Fitting a nanobody to the helical face of a DUF1476 protein

The surface this nanobody covers is a stretch of helices on a DUF1476 domain-containing protein from Rhizobiaceae, where exposed hydrophobic side chains lie among lysines, arginines and glutamates. All structures and binding outcomes here are computed rather than measured.

Target sequence: MTALKKRAQALENQFARQAEIQFKARVRGSKMVGRWAAYTMGLDDVEAYARTVAVKQVVEPHRLLEQLRQDFSSAGVAVSDADIDSRIHQFIEQATDEIFAGQ

Starting nanobody: QVQLVESGGGLVQAGGSLRLSCVVSGSYDIDTIFGWYRQAPGKQRELVAAILTEDAIYYVDSVKGRFTISKDNAKKTVYLQMNSLKPEDTADYFCNLWRLFTPDDEVWGQGTQVTVSS

This is the structural model for those sequences.
Amino acid sequence: MTALKKRAQALENQFARQAEIQFKARVRGSKMVGRWAAYTMGLDDVEAYARTVAVKQVVEPHRLLEQLRQDFSSAGVAVSDADIDSRIHQFIEQATDEIFAGQ
Amino acid sequence: QVQLVESGGGLVQAGGSLRLSCVVSGSYDIDTIFGWYRQAPGKQRELVAAILTEDAIYYVDSVKGRFTISKDNAKKTVYLQMNSLKPEDTADYFCNLWRLFTPDDEVWGQGTQVTVSS
């Protein structure tokens, strides 16, 4: 096997693994975000809300912050966009770390 | 205690269709994510499709529009409908599950071989 062929195979394997990890991290991290948001808003069914957040991350990830802002506003809870964004990144990073630790 | 058994693989000509089934034994909850992966000779296993709910489904770009993942909770079965098959889809296909809050709870099936002839 030539060096070029070995390099091409390694790159393909890296891309496949990256996509898997990003998907799992986004879904797991978004549920963590949802639980935090539900507790902050004092919702009764924390897991049901967290599931809606995970769904949003899969379907429309670019609108996740907007959805959370709207939900906080509707609940009368003041949370800044910066705090929401910080929590999203924090939990996705935590989920990423947990996925690697489970390997 | 959860086990996954795939079936439905086989030999098919390019352009053809196959439907893979993954039967789940044991219990799972609403936070369980099912996925289909594939592994071609000399390559690492790669994610093909994943499902959390009927409205939360992920596909890799190479199969979008051709493959459909679905589940039937009453039958405890996850499906992969594969249409417009290409020789590049030739691989062992594996069913998988994991849970959102339990990172070490991943379970794999034994796989089913799909061969697409040109």
């Amino acid at each position: 096997m030539t060096a070029l062929k070995k390099r091409a195979q390694a790159l393909e394997n890296q891309f496949a693994r990256q996509a898997e990890i990003q998907f799992k991290a986004r879904v797991r991290g978004s549920k963590m975000v949802g639980r935090w948001a539900a507790y902050t808003m004092g919702l009764d069914d924390v897991e049901a809300y967290a599931r809606t957040v995970a769904v949003k991350q899969v379907v429309e990830p670019h609108r996740l912050l907007e959805q959370l802002r709207q939900d906080f506003s509707s609940a009368g809870v003041a949370v800044s966009d910066a705090d929401i964004d910080s929590r999203i990144h924090q939990f996705i990073e935590q989920a990423t770390d947990e996925i690697f630790a489970g390997q | 205690q959860v086990q996954l058994v795939e079936s439905g693989g086989g030999l098919v000509q390019a352009g053809g269709s196959l439907r893979l089934s993954c039967v789940v034994s044991g219990s799972y909850d609403i936070d369980t994510i099912f996925g289909w992966y594939r592994q071609a000779p000399g390559k690492q296993r790669e994610l093909v499709a994943a499902i959390l709910t009927e409205d939360a489904i992920y596909y890799v770009d190479s199969v979008k529009g051709r493959f459909t993942i679905s589940k039937d909770n009453a039958k405890k079965t996850v499906y992969l409908q594969m249409n417009s098959l290409k020789p590049e889809d030739t691989a062992d296909y594996f069913c998988n599950l994991w849970r959102l809050f339990t990172p070490d709870d991943e379970v794999w099936g034994q796989g089913t071989q799909v061969t697409v002839s040109s």

Numbering runs sequentially along each chain, without an antibody scheme. Every mutation is in the binder, and each variant is built on and compared with the reference, the best design so far.

Does L100H with E106R make a better or a worse binder? In the binder's CDR3 loop, Leu100 rests against target Val27 and Lys31 and makes a backbone hydrogen bond to Arg28. Binder Glu106 forms a salt bridge with target Lys24, though it also sits near Glu20.

Result: A worse binder is predicted, with no reliable placement on the target. Losing a hydrophobic contact and putting a positive charge beside a lysine could each hurt, but this pair cannot separate them.

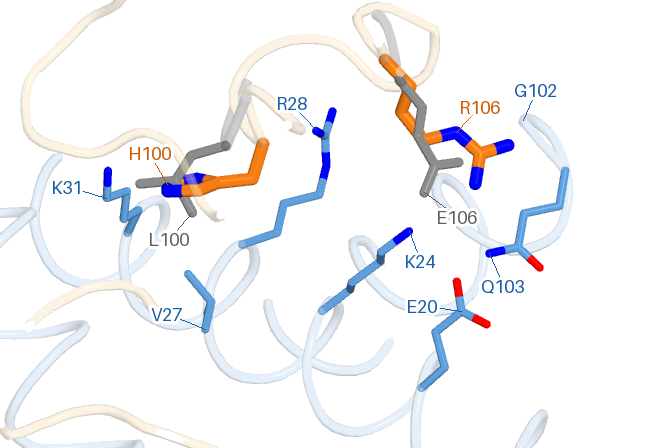
L100H and E106R near target Glu20, Lys24, Val27, Arg28 and Lys31, with old side chains gray, new ones orange and target residues blue. These views use one predicted model apiece and draw its polar contacts as dashes; the text follows the consensus of the predictions, so the two can differ.

Is A56Y with I57V a good or a bad idea for binding? In CDR2, Ala56 nestles against target Val55 and Val58, while Ile57 only grazes Val58.

Result: A bad idea, as predicted binding drops and the binder finds no convincing pose. Tyrosine may be too large for the alanine's space, although neither mutation is tested alone.

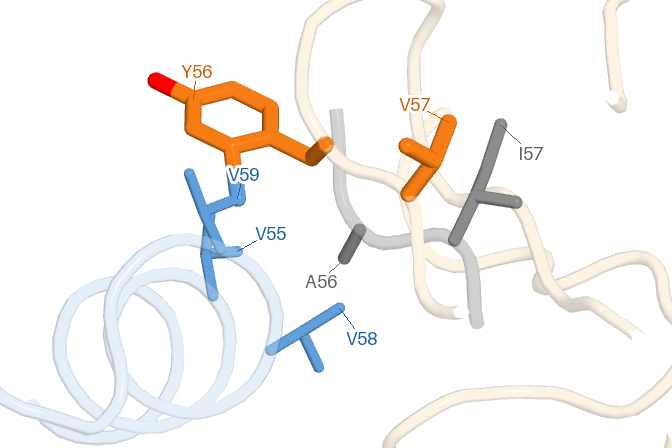
A56Y and I57V beside target Val55, Val58 and Val59.

Will the F101Y variant bind worse? Phe101, in CDR3, lies against target Lys31 and Arg35.

Result: No, it is expected to bind about equally, and the reference stays. Tyrosine keeps both contacts and adds hydrogen bonds to target Lys31 and Glu47. Such bonds may do little more than replace those made with water.

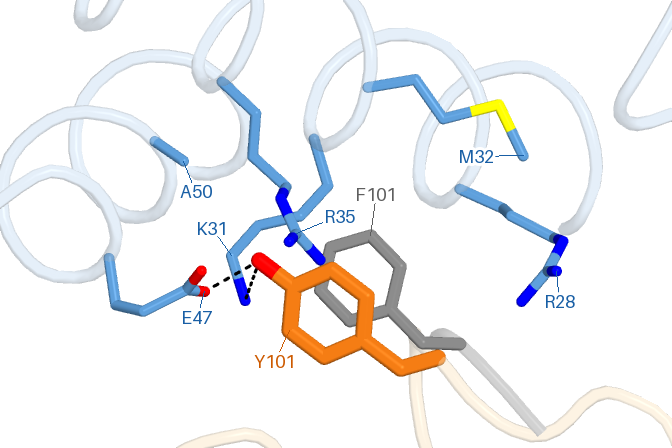
F101Y among target Lys31, Arg35 and Glu47.

Does Y58F with E106D disrupt association? Tyr58, in CDR2, leans on target Phe23, and binder Glu106 pairs with target Lys24.

Result: No, modelled association is essentially unaffected, and neither mutation is kept. Phenylalanine still meets Phe23, and aspartate retains both the salt bridge and the like-charged neighbour Glu20. Preserving the ring and the charge seems to be enough.

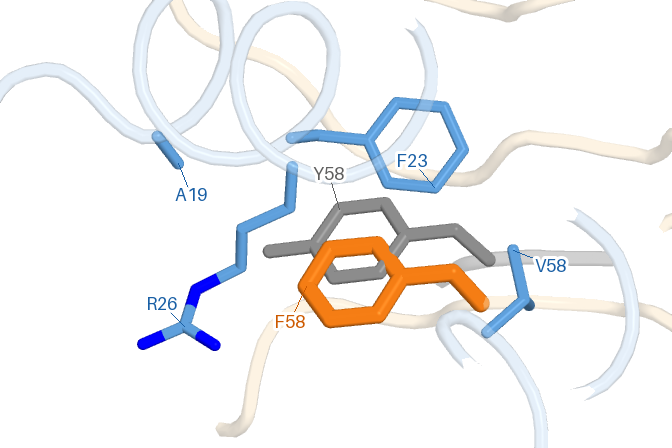
Y58F near target Phe23, Arg26 and Val58.

What does D31T do to affinity? Asp31, in CDR1, forms salt bridges with target Lys31 and Arg51.

Result: It reduces predicted affinity, and the complex can no longer be modelled with confidence. Neutral threonine cannot form those bridges, which suggests that the negative charge helps position the loop.

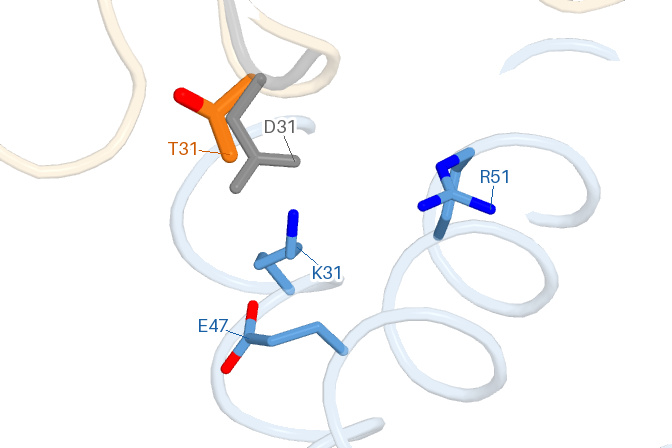
D31T near target Lys31, Glu47 and Arg51.

What happens to binding with R99A? Arg99, in CDR3, only brushes target Arg28.

Result: Computed binding stays put, and so does the reference. Alanine is just as marginal, so the long side chain probably adds little. Elsewhere, binder Leu52 gains contact with target Val55, and binder Leu47 loses contact with target Glu20.

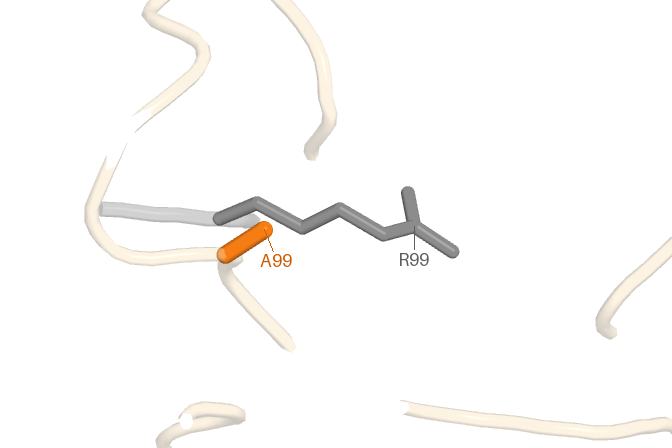
R99A, with no target residue close enough to be drawn.

Does L100I make the binder better or worse? Leu100 touches target Val27 and Lys31, with its backbone bonded to Arg28.

Result: Better, by prediction, and this becomes the reference. Isoleucine keeps those interactions and also presses against Arg28. Branching nearer the backbone may suit the surface formed by the valine and the nonpolar stems of the basic residues. Binder Leu52 and Leu47 shift as they did with R99A, so those shifts are unlikely to explain the gain.

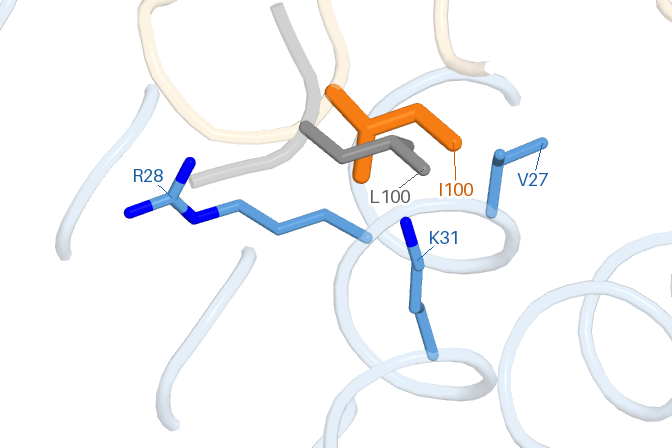
L100I against target Val27, Arg28 and Lys31.

Is Y58S with F101Y a good or a bad idea? Binder Tyr58 covers target Phe23, and binder Phe101 meets target Lys31 and Arg35.

Result: A bad idea, with modelled binding falling. Serine still reaches Phe23, and Tyr101 hydrogen bonds to target Arg35, Glu47 and, through the backbone, Arg28. Binder Lys43 and Leu52 lose their contacts with target Gln9 and Val55, respectively. Since F101Y alone is neutral on the earlier reference, the missing ring at 58 is the likelier cause.

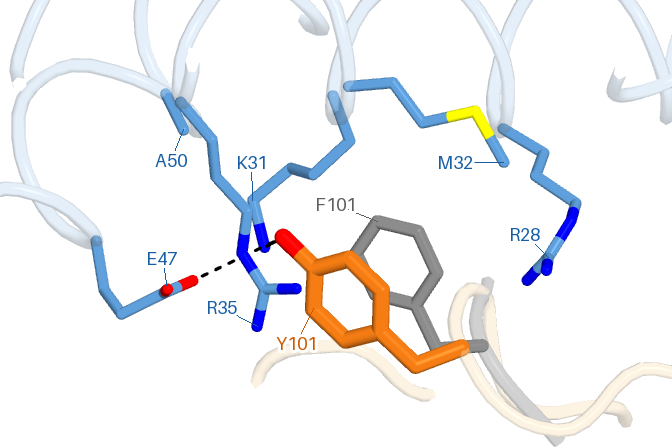
F101Y near target Arg28, Lys31, Arg35 and Glu47.

Will a variant with W98V and P103L bind worse? In CDR3, Trp98 spans target Lys24 and Val27, while Pro103 makes only glancing contact with Arg28.

Result: Yes, it is predicted to bind worse. Valine hardly reaches Lys24 and misses Val27, while leucine settles against target Arg28 and Glu98. The lost tryptophan surface may outweigh the new contacts, but leucine could also be unwelcome.

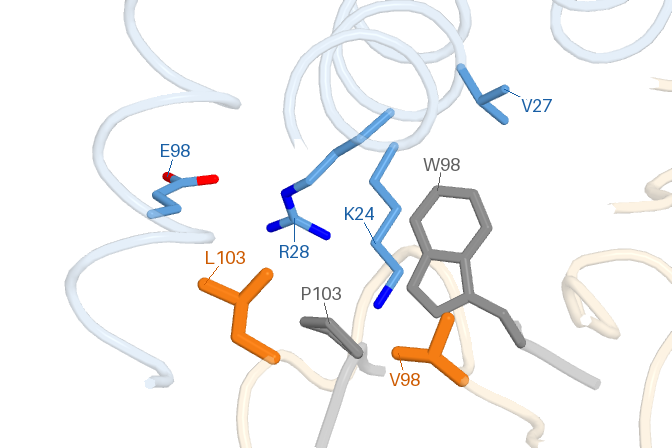
W98V and P103L near target Lys24, Val27, Arg28 and Glu98.

Does I30Q with A50D disrupt association? Ile30, in CDR1, lies along target Arg51 and makes a backbone hydrogen bond to it. Ala50, in CDR2, touches target Phe23.

Result: Yes, modelled association is weaker. Both new residues keep these contacts, but binder Leu47 loses Phe23. Burying a charge against an aromatic ring is a plausible cost, as is making position 30 polar, and the two are not distinguished.

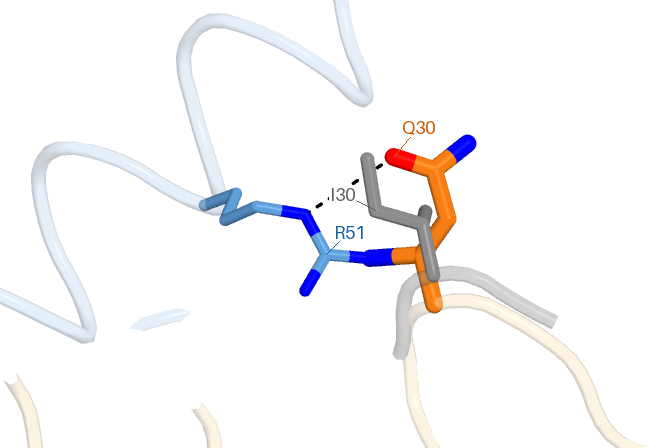
I30Q beside target Arg51.

What does W98D do to affinity? The binder's Trp98 lays its broad ring system across target Lys24 and Val27.

Result: It lowers computed affinity. Aspartate makes no consistent contact, despite the nearby positive charges, and binder Lys43 loses its contact with target Gln9. Together with the valine variant, this suggests that the position needs reach and nonpolar area.

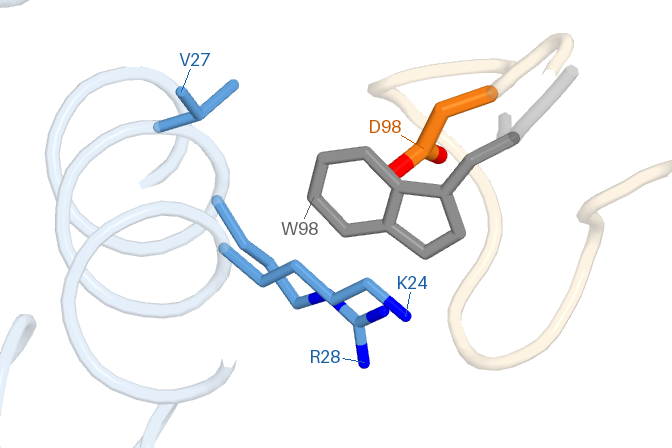
W98D near target Lys24, Val27 and Arg28.

What happens to binding with I30L and I57T? Binder Ile30 holds target Arg51 through side chain and backbone, while binder Ile57 skims target Val58.

Result: Predicted binding increases, and both mutations enter the reference. Contacts at the two sites are unchanged. Framework Tyr37 gains a hydrogen bond to target Glu20, while binder Asp31 loses its bridge to target Arg51 and binder Lys43 again lacks its Gln9 contact. This mixed exchange does not clearly explain the gain, and neither mutation can be credited alone.

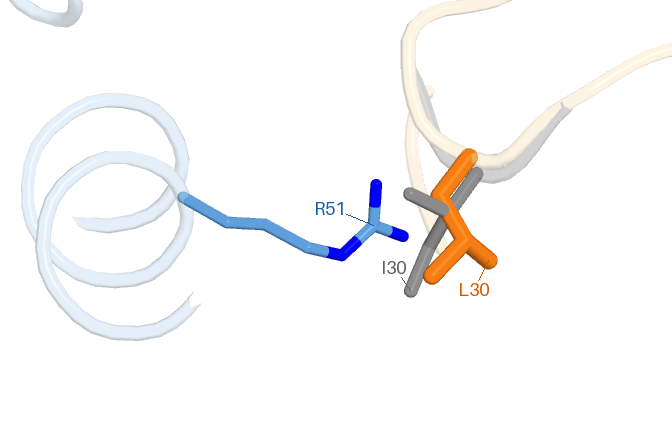
I30L beside target Arg51.

Does P103G give a better or a worse binder? Binder Pro103 sits at the fringe of the interface, just within reach of target Arg28.

Result: A better one in the prediction, so it joins the reference. Glycine touches Arg28 just as faintly, and the contacts offer no explanation. Perhaps a freer backbone lets CDR3 settle more comfortably.

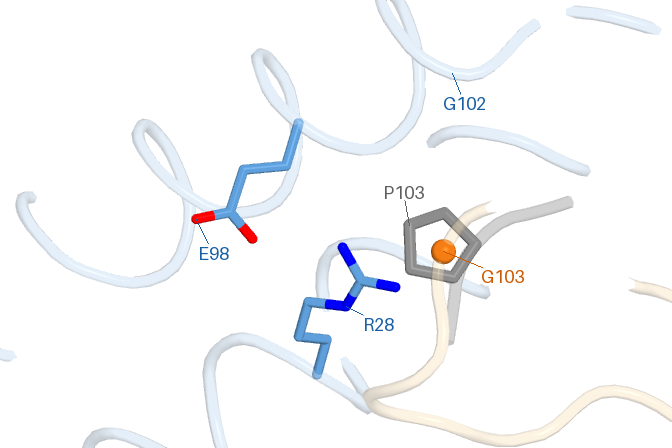
P103G near target Arg28, Glu98 and Gly102.

Is T53A with Y58F a good or a bad idea? In CDR2, Thr53 lightly touches target Arg51 and Val55, and Tyr58 rests on Phe23.

Result: A good idea, as predicted affinity rises, and both are carried forward. Alanine has no lasting contact, and phenylalanine stays on Phe23. Nearby, binder Leu52 reaches target Val58, and binder Glu54 comes against target Arg51 in a salt bridge. The loop may be seating better, though neither mutation is isolated.

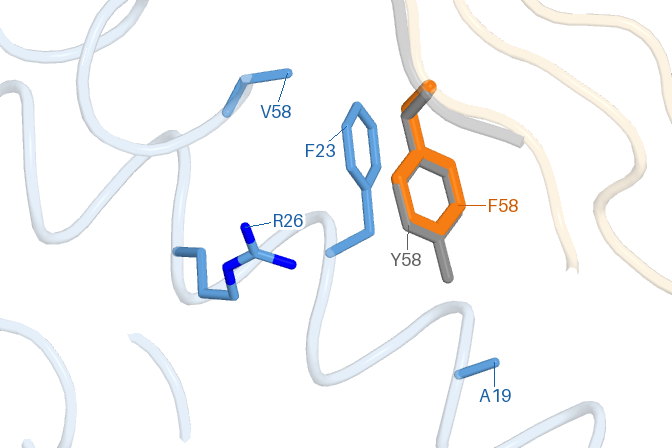
Y58F beside target Ala19, Phe23, Arg26 and Val58.

Will L30R with T57A bind worse? Binder Leu30 lies against target Arg51, and binder Thr57 is at the edge of target Val58.

Result: Yes, weaker binding is expected. Alanine remains peripheral, but the new arginine puts a positive charge next to Arg51. Binder Glu54 loses both Arg51 and Val55, although binder Leu52 picks up target Val27. Repulsion is a reasonable suspect, without ruling out T57A.

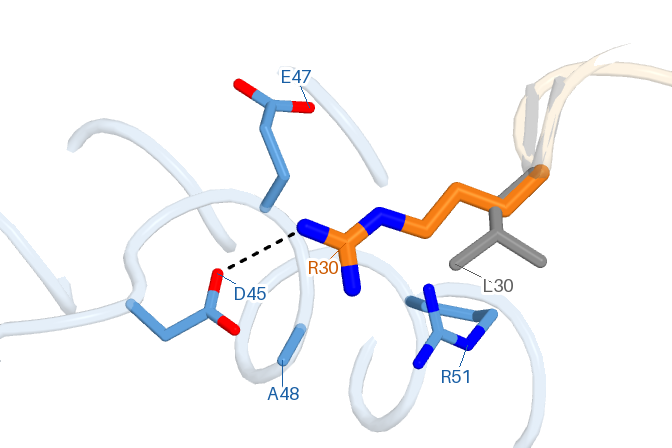
L30R near target Asp45, Glu47 and Arg51.

Does L30F disrupt association? Binder Leu30 offers a nonpolar surface to target Arg51.

Result: No, computed association is about the same, and leucine stays. Phenylalanine makes the same contact, suggesting that this spot has room for a ring but gains nothing from it.

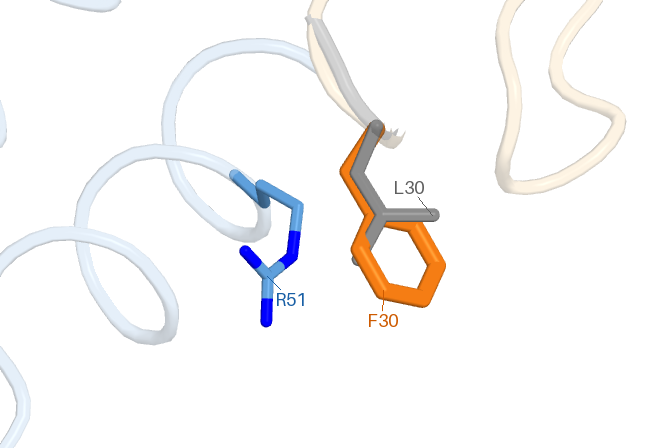
L30F beside target Arg51.

What does I33F do to affinity? Ile33, in CDR1, fits against target Phe23 and Val27.

Result: It sharply reduces predicted affinity. Phenylalanine keeps both contacts and adds target Val58, and binder Leu30 regains a backbone bond to target Arg51. However, binder Leu52 loses Val58, and binder Glu54 loses its contact and salt bridge with Arg51. The larger ring probably crowds CDR2 out of position.

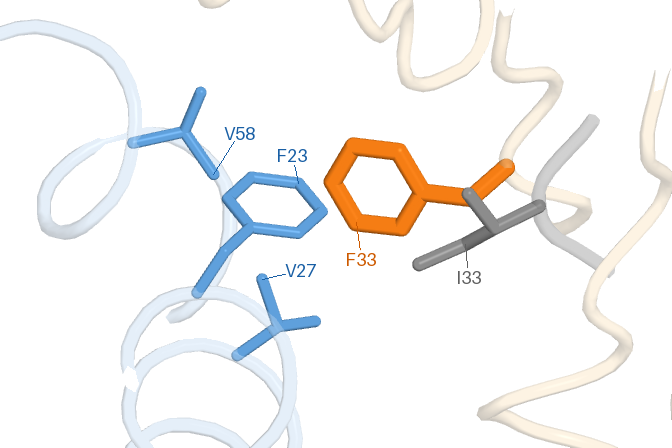
I33F among target Phe23, Val27 and Val58.

The best design overall carries I30L, T53A, I57T, Y58F, L100I and P103G. It is predicted to bind far better than the starting nanobody, with a confidently modelled interface.

Final nanobody: QVQLVESGGGLVQAGGSLRLSCVVSGSYDLDTIFGWYRQAPGKQRELVAAILAEDATFYVDSVKGRFTISKDNAKKTVYLQMNSLKPEDTADYFCNLWRIFTGDDEVWGQGTQVTVSS

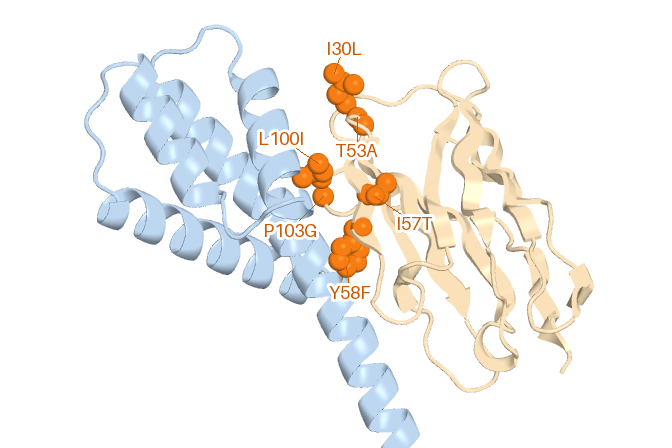
The final complex, with the target pale blue, the binder pale orange and side chains that differ from the start shown as orange spheres.

The predictions favor a binder that covers the target's Phe23, Val27, Val55 and Val58 with well-fitted nonpolar side chains. On the binder, that means isoleucine at 33 and an aromatic ring at 58, supported by Leu47, Leu52 and the small alanines at 50 and 56. In CDR3, they favor tryptophan at 98 across target Lys24 and Val27, isoleucine at 100, phenylalanine or tyrosine at 101 against target Lys31 and Arg35, and glycine at 103. Binder position 30 takes leucine or phenylalanine against target Arg51.

Around that core, the favored design pairs acidic residues with the target's basic ones: Asp31 with Lys31, Glu54 with Arg51, and Glu106 with Lys24. The framework adds Tyr37 against target Glu20 and Lys43 against target Glu12. The clearest things to avoid are extra bulk at 33, a small side chain at 98 and loss of the charge at 31. Paired mutations also argue, less firmly, against positive charge at 30 or 106, an acid at 50, a large residue at 56 and losing the ring at 58.